# Mutating a minibinder against an Aliiroseovarius Hpt domain-containing protein

The starting design was a 91-residue minibinder that laid its first two helices against a helical face of its target, an Hpt domain-containing protein from Aliiroseovarius.

Target sequence: MESTDHTALNDAIISIQAKYLRSLDQHLEHFSNLLTCIDTDQEAAHAIVKIKERAHRIYGLAGTIGLEQLGENAKQVEITAAKLDQATTKSRAQSEELASLVEGLLDYIKDLQHSYLGPSDLLP

Starting design: KKKKIRKKIARAIQLLQAIIAQLKKGGGGSDADEKRIKRLAEKIASLIQKIEEEEDDDDDEEEEEIIEEMDDLIDEIEDFLESIRRRRRRA

The two are predicted to dock like this:
Amino acid sequence: MESTDHTALNDAIISIQAKYLRSLDQHLEHFSNLLTCIDTDQEAAHAIVKIKERAHRIYGLAGTIGLEQLGENAKQVEITAAKLDQATTKSRAQSEELASLVEGLLDYIKDLQHSYLGPSDLLP
Amino acid sequence: KKKKIRKKIARAIQLLQAIIAQLKKGGGGSDADEKRIKRLAEKIASLIQKIEEEEDDDDDEEEEEIIEEMDDLIDEIEDFLESIRRRRRRA
């Protein structure tokens, strides 16, 4: 009886986490596209702002849901993008740092999706 | 804009987690409490999906409807938390 109560209560938060992680598929695609835009002088400024905004969206919710490391990874992307957005001259080193952080964030999201959205979530 | 909606989702989740913590402290919830938590979590998850699927947007009227739905949901969760607190004061 008591173990069932704990399982049901924990399942509620886990189900929110899983649904949120599934919703991040569009973020993965958008970040991948934005990474190709960073290398283009005409598109870089816009891409940096969009990366900042999308990372902020993830940071704003991930920690509250209980995905603390996801939130921290997104925060580092947001901070780095904001710093680059404000720079008068955008250095190649800062752009490469941002791209690396975005790649790390995407890899981490994919790892979480694999852990949370196992075949049993997809079958019934 | 969408920042407001995300803050409301975060608020709803924080409140639901507070309810869960209170019920665990009190030795677990009743069957009715668990069903209510499950339904509320499903509503939150559905709203998250709606918001994350919408791009930066097209339709302010649809956003206002989502905000109203979130406000109603937050009110439901706050009422639930208050009812749990009243039960503990009487005990």

All structures and binding effects described here were predicted by computation, not measured.

On binder helix 1, Ile9, Ala10, Ile13, Ile20 and Leu23 covered a nonpolar stretch running from target Leu61, Thr64 and Ile65 to target Ile13 and Leu9. On helix 2, Ala41, Ile44 and Ile48 lay along target Ala12, Ile16 and Tyr20, while Glu52 and Glu55 formed salt bridges with target Arg57 and Arg54, respectively. Each trial mutated the reference, meaning the leading design at that point, which was initially the starting design.

## Trial 1: K3R, I20R, I48V

These mutations left the score about level, and the reference stood. Binder Arg20 gave up isoleucine's contact with target Ile13 but hydrogen-bonded to the backbone of target Ala8. The smaller Val48 still reached target Tyr20 and Leu61, while Arg3 found no lasting partner. The binder moved somewhat, and gains may have offset losses.

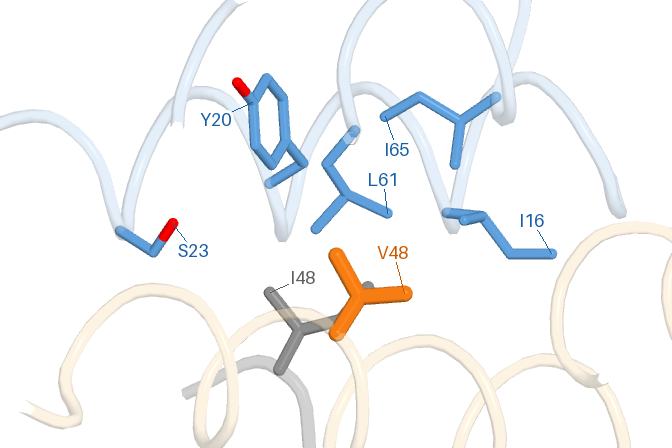
I48V near target Ile16, Tyr20 and Leu61, with the old side chain gray, the new one orange and target residues blue. The close-ups each come from a single predicted structure, whose polar contacts are dashed; the discussion ignores those that don't recur across predictions.

## Trial 2: I13F

I13F was superior by the score and became the reference. Isoleucine had rested against target Thr64 and Ile65; phenylalanine kept Ile65 and exchanged Thr64 for target Ile13 and Ile16. The larger ring probably filled this isoleucine cluster more completely, outweighing the loss of binder Gln17's contact with target Ile13.

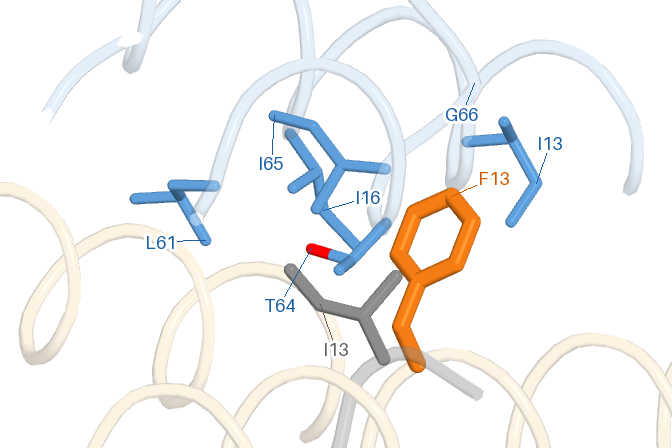
I13F among target Ile13, Ile16, Thr64 and Ile65.

## Trial 3: A21S, I48T, E55Q

By the score, this combination was inferior, and it was dropped. Binder Thr48 retained isoleucine's contacts with target Tyr20 and Leu61, and positions 21 and 55 had no persistent partner before or after. The contacts did not explain the decline.

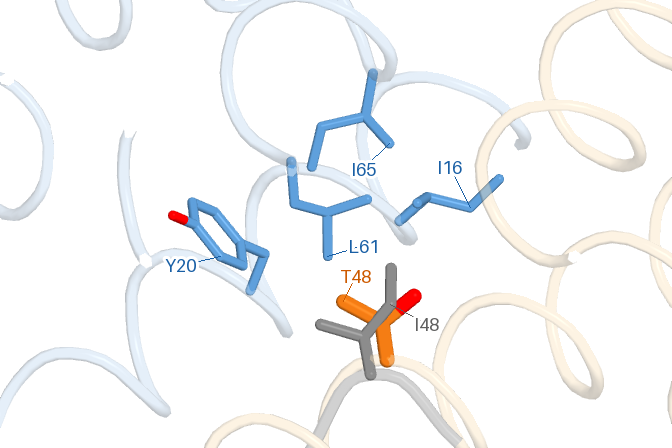
I48T beside target Ile16, Tyr20, Leu61 and Ile65.

## Trial 4: K24I

K24I proved inferior by the score and was discarded. Binder Lys24 had lain against target His6 and Leu9 and hydrogen-bonded to target Asn10; isoleucine kept only His6. Lysine probably suited this edge because it offers both a long aliphatic stem and a polar tip.

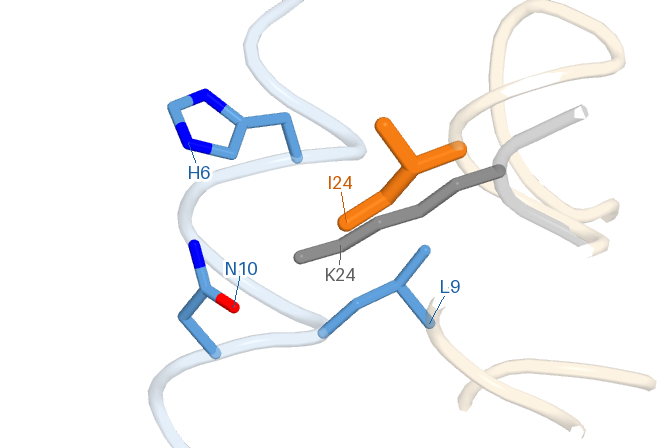
K24I beside target His6, Leu9 and Asn10.

## Trial 5: I44W

The score placed I44W as far inferior, so Ile44 stayed. Tryptophan preserved the contact with target Ile16 and added target Ile65, and binder Asp56 gained a salt bridge to target Arg57. Those additions did not account for the result, though the bulky indole may have crowded the neighboring binder side chains.

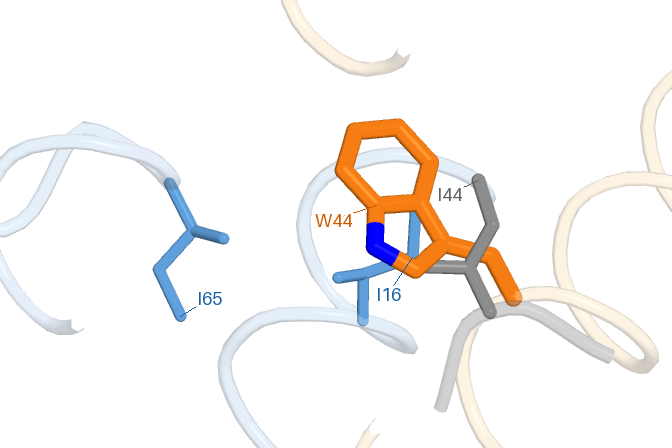
I44W with target Ile16 and Ile65.

## Trial 6: F13I, I48F, I51F

This set was also far inferior by the score and was rejected. Restoring binder Ile13 surrendered target Ile13 and Ile16, undoing the earlier gain. Binder Phe48 traded target Leu61 for Ile16, and position 51 lost its backbone hydrogen bond to target Arg57. The reversion probably contributed, but the added rings could have shared the cost.

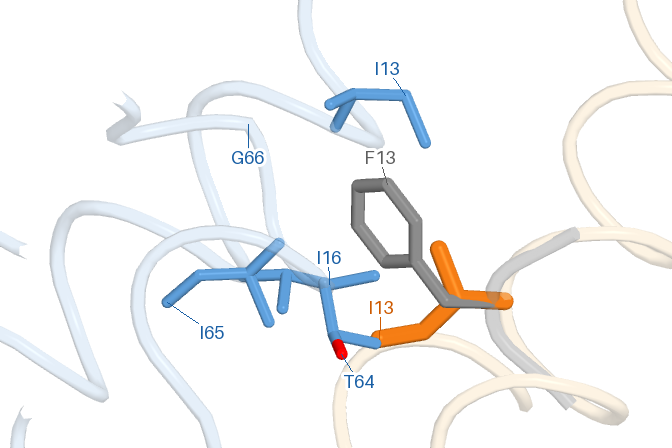
F13I near target Ile13, Ile16 and Ile65.

## Trial 7: Q49L, E52D, E55Q

Far superior by the score, this variant became the reference, with all three mutations carried forward alongside Phe13. Binder Glu52 had lain against target Tyr20 and Ser23 and hydrogen-bonded to His27. The shorter Asp52 kept the His27 bond, touched target Leu61, and engaged target Arg57 through a salt bridge and a backbone hydrogen bond.

Binder Gln55 also settled against that arginine, whereas Leu49 lost glutamine's hydrogen bond to target Lys19 and only grazed the surface. A better-placed carboxylate was a plausible explanation, although the mutations were not separated here.

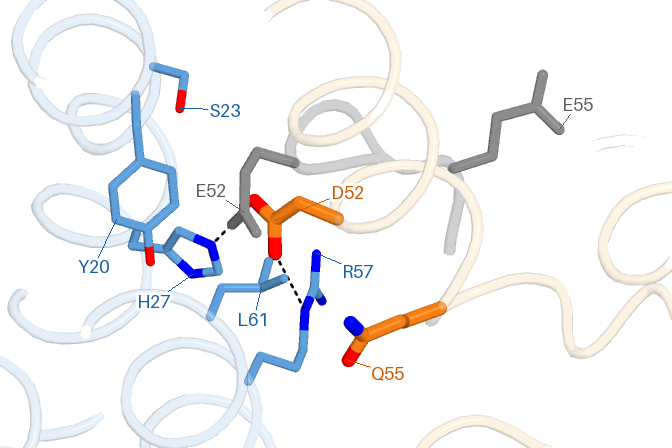
E52D and E55Q near target Tyr20, His27, Arg57 and Leu61.

## Trial 8: D56E

D56E scored about the same as the reference and was not adopted. Binder Asp56 had formed salt bridges with target Arg54 and Arg57; the longer glutamate held only Arg54. Either acid appeared adequate, perhaps because Asp52 already paired with target Arg57.

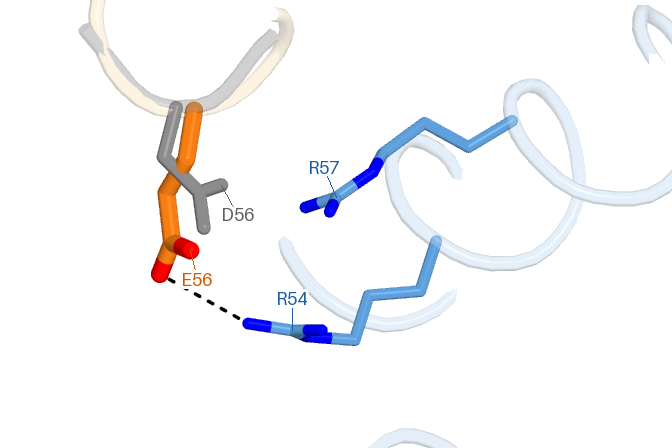
D56E with target Arg54 and Arg57.

## Trial 9: I9K, I37Y, K38A

The result was inferior by the score and was set aside. Binder Ile9 had rested on target Thr64, but Lys9 sat near target Arg57, where positive charges would be expected to repel. Binder Tyr37 lost faint contacts with target Leu9 and Ala12, while Ala38 met target Ala8. The binder also docked differently, making individual effects hard to assign.

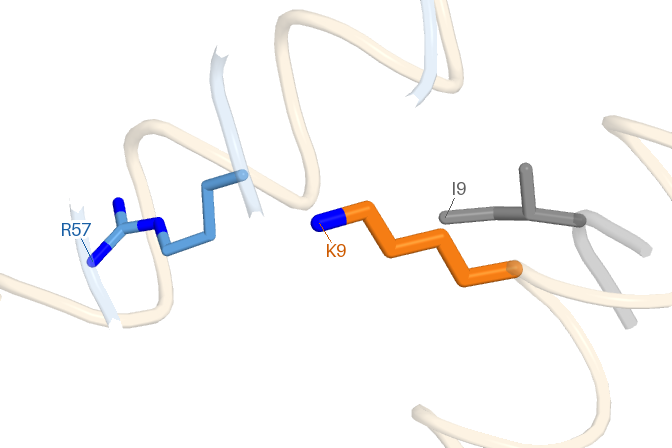
I9K near target Arg57, with the old binder laid onto the new pose.

## Trial 10: R6N, G28Y, D52T

These mutations were far inferior by the score and were not kept. Binder Thr52 lost aspartate's bonds to target His27 and Arg57, retaining only glancing contacts. Binder Asn6 hydrogen-bonded to the backbone of target Gly60, and Tyr28 reached target Asp5 from the loop. Removing the carboxylate seemed the likeliest cause, with these peripheral gains unable to compensate.

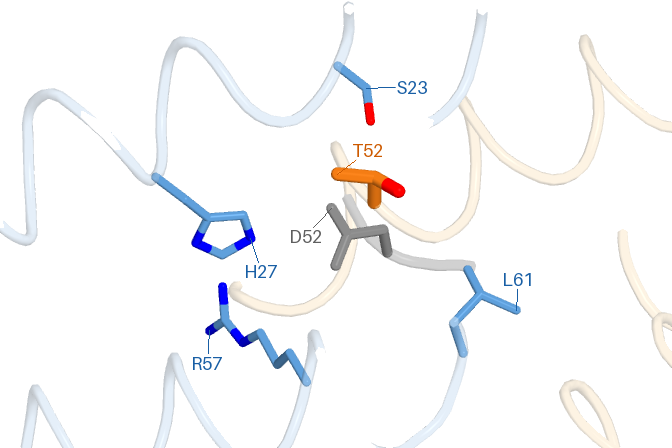
D52T beside target Ser23, His27, Arg57 and Leu61.

## Trial 11: K38Q, A41D, E42A

The reference held, as this variant was far inferior by the score. Binder Asp41 hydrogen-bonded to target Ser15 but brought a charge against nonpolar Ala12 and Ile16, where alanine had sat. The cost of stripping water from that charge may have dominated. Binder Gln38 touched target Ala8, Ala42 skimmed target Lys19, and Ile48 lost target Tyr20.

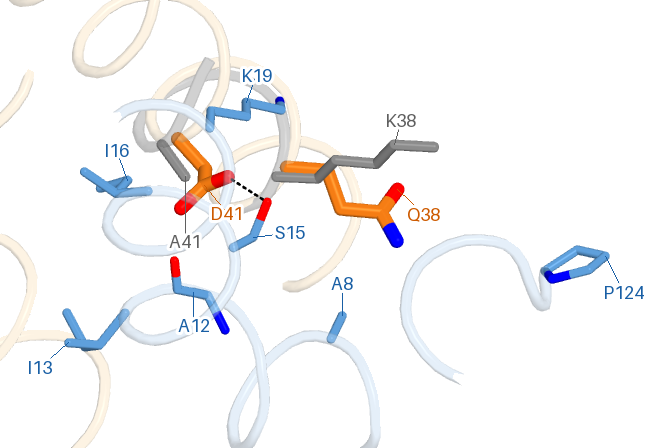
A41D and K38Q near target Ala8, Ala12, Ser15 and Ile16.

## Trial 12: I20L, I51V, D52E

Though chemically conservative, this set was far inferior by the score and was dropped. Binder Leu20 kept target Leu9 and Ile13, and position 51 remained marginal. Binder Glu52 returned to target Tyr20 and Ser23, keeping His27 but losing Arg57. This suggested that side-chain length mattered at position 52 as well as charge, though the other mutations may have contributed.

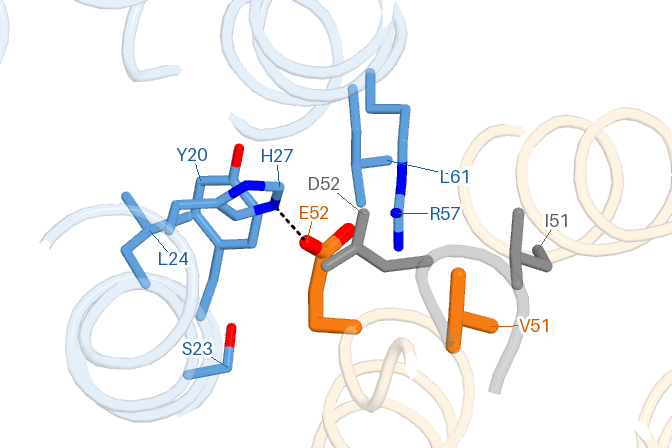
D52E and I51V near target Tyr20, Ser23, His27 and Arg57.

## Trial 13: I48T

Alone, I48T was roughly equivalent by the score, and Ile48 was retained. Threonine only brushed target Tyr20 and Ile65, which isoleucine had contacted firmly, but binder Ala45, Leu49 and Ile51 picked up target Ile16, Tyr20 and Leu61, respectively. These neighbors may have compensated. The result did not settle trial 3, which used a different reference.

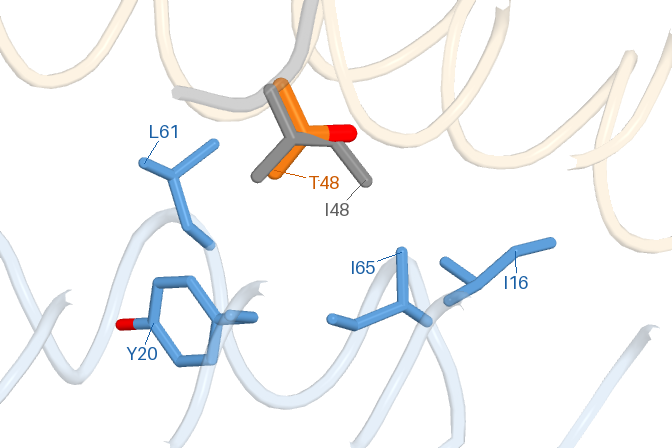
I48T among target Ile16, Tyr20, Leu61 and Ile65.

## Trial 14: K38A

K38A made no appreciable difference to the score, leaving the reference unchanged. Neither lysine nor alanine engaged the target consistently. This pointed toward I9K, I37Y or their combination as the source of the decline in trial 9.

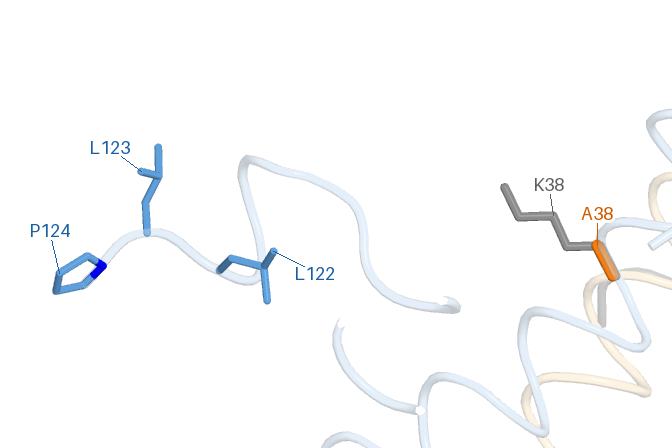
K38A with target Leu122, Leu123 and Pro124.

## Trial 15: F13E, L23F, L49F

The score showed this variant to be far inferior, and it was rejected. Binder Glu13 left the target's isoleucine cluster and touched Leu61 instead. Binder Phe23 added target Ala12 and Ile13, and Phe49 spread across target Ile16, Lys19, Tyr20 and Ile65. The binder shifted, losing its contacts from Arg6, Ile9 and Ala10 to target Gly60 and Thr64. A charge replacing the central ring probably hurt, as might the added bulk.

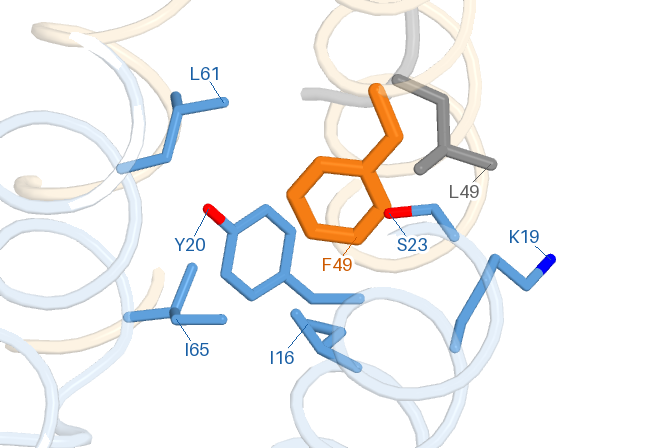
L49F among target Ile16, Lys19, Tyr20 and Ile65.

## Trial 16: R6E, A10T, E42R

This combination came out inferior by the score and was discarded. Binder Glu6 still touched target Gly60, but Thr10 met target Thr64 more loosely than alanine had, and Arg42 grazed the similarly charged target Lys19. Binder Asp52 also lost its salt bridge to target Arg57, possibly the more important effect, although no single mutation could be blamed.

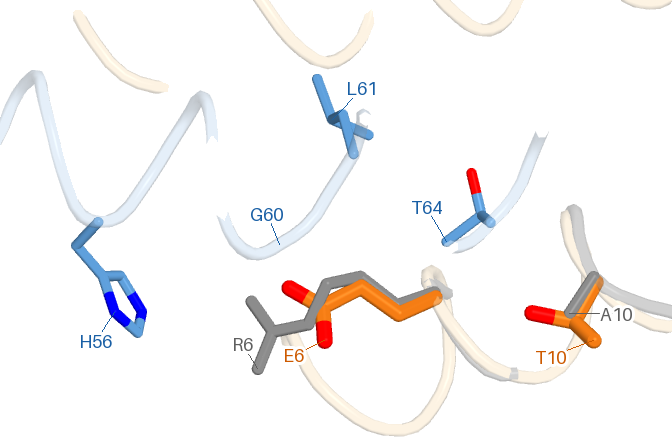
R6E and A10T near target Gly60, Leu61 and Thr64.

## Trial 17: K24S, E42M, A45W

Being far inferior by the score, these mutations were not adopted. Binder Ser24 lost lysine's hydrogen bond to target Asn10, as isoleucine had. Binder Met42 reached target Lys19 and Leu123, and Trp45 added target Tyr20, but Ile48 lost both Tyr20 and Ile65. The tryptophan may have displaced existing packing.

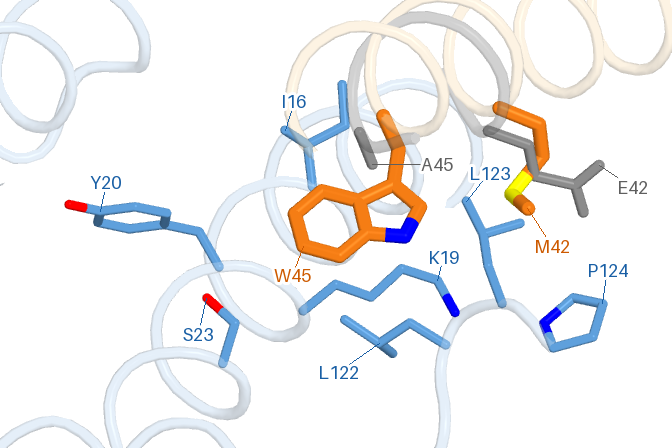
A45W and E42M near target Lys19, Tyr20 and Leu123.

## The final design and what the target favors

The best design came from trial 7 and carried I13F, Q49L, E52D and E55Q. It was far superior to the start by the score, with a confidently predicted interface.

Final design: KKKKIRKKIARAFQLLQAIIAQLKKGGGGSDADEKRIKRLAEKIASLILKIDEEQDDDDDEEEEEIIEEMDDLIDEIEDFLESIRRRRRRA

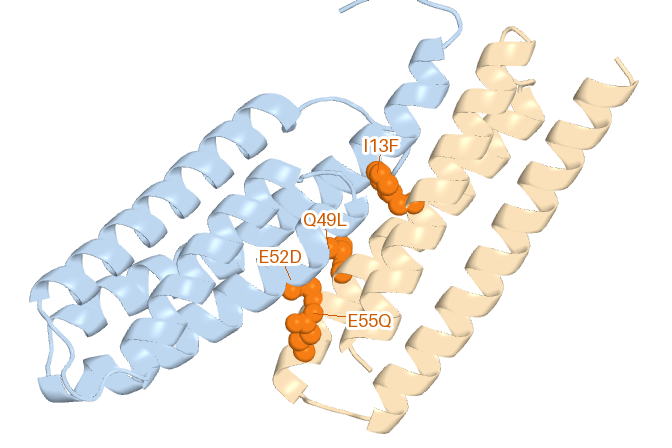
The whole final complex, with the target pale blue, the binder pale orange and side chains differing from the start as orange spheres.

The predictions favored a nonpolar center, with binder Phe13 among target Ile13, Ile16 and Ile65, and Ile44 against target Ile16. Around it, they were consistent with aliphatic side chains at binder positions 9, 20 and 23 and small ones at 10, 41 and 45. At the edges, they favored Lys24 reaching target Asn10 and, on evidence from combined mutations, the short acid Asp52 linking target His27 and Arg57, accompanied by Leu49 and Gln55.

Binder position 38 tolerated alanine, 48 threonine and 56 either acid. The predictions argued against tryptophan at 44 and against losing the hydrogen bond at 24. Less directly, they advised avoiding charges at 9, 13 or 41, large aromatics at 45 or 48, and lengthening or neutralizing the acid at 52.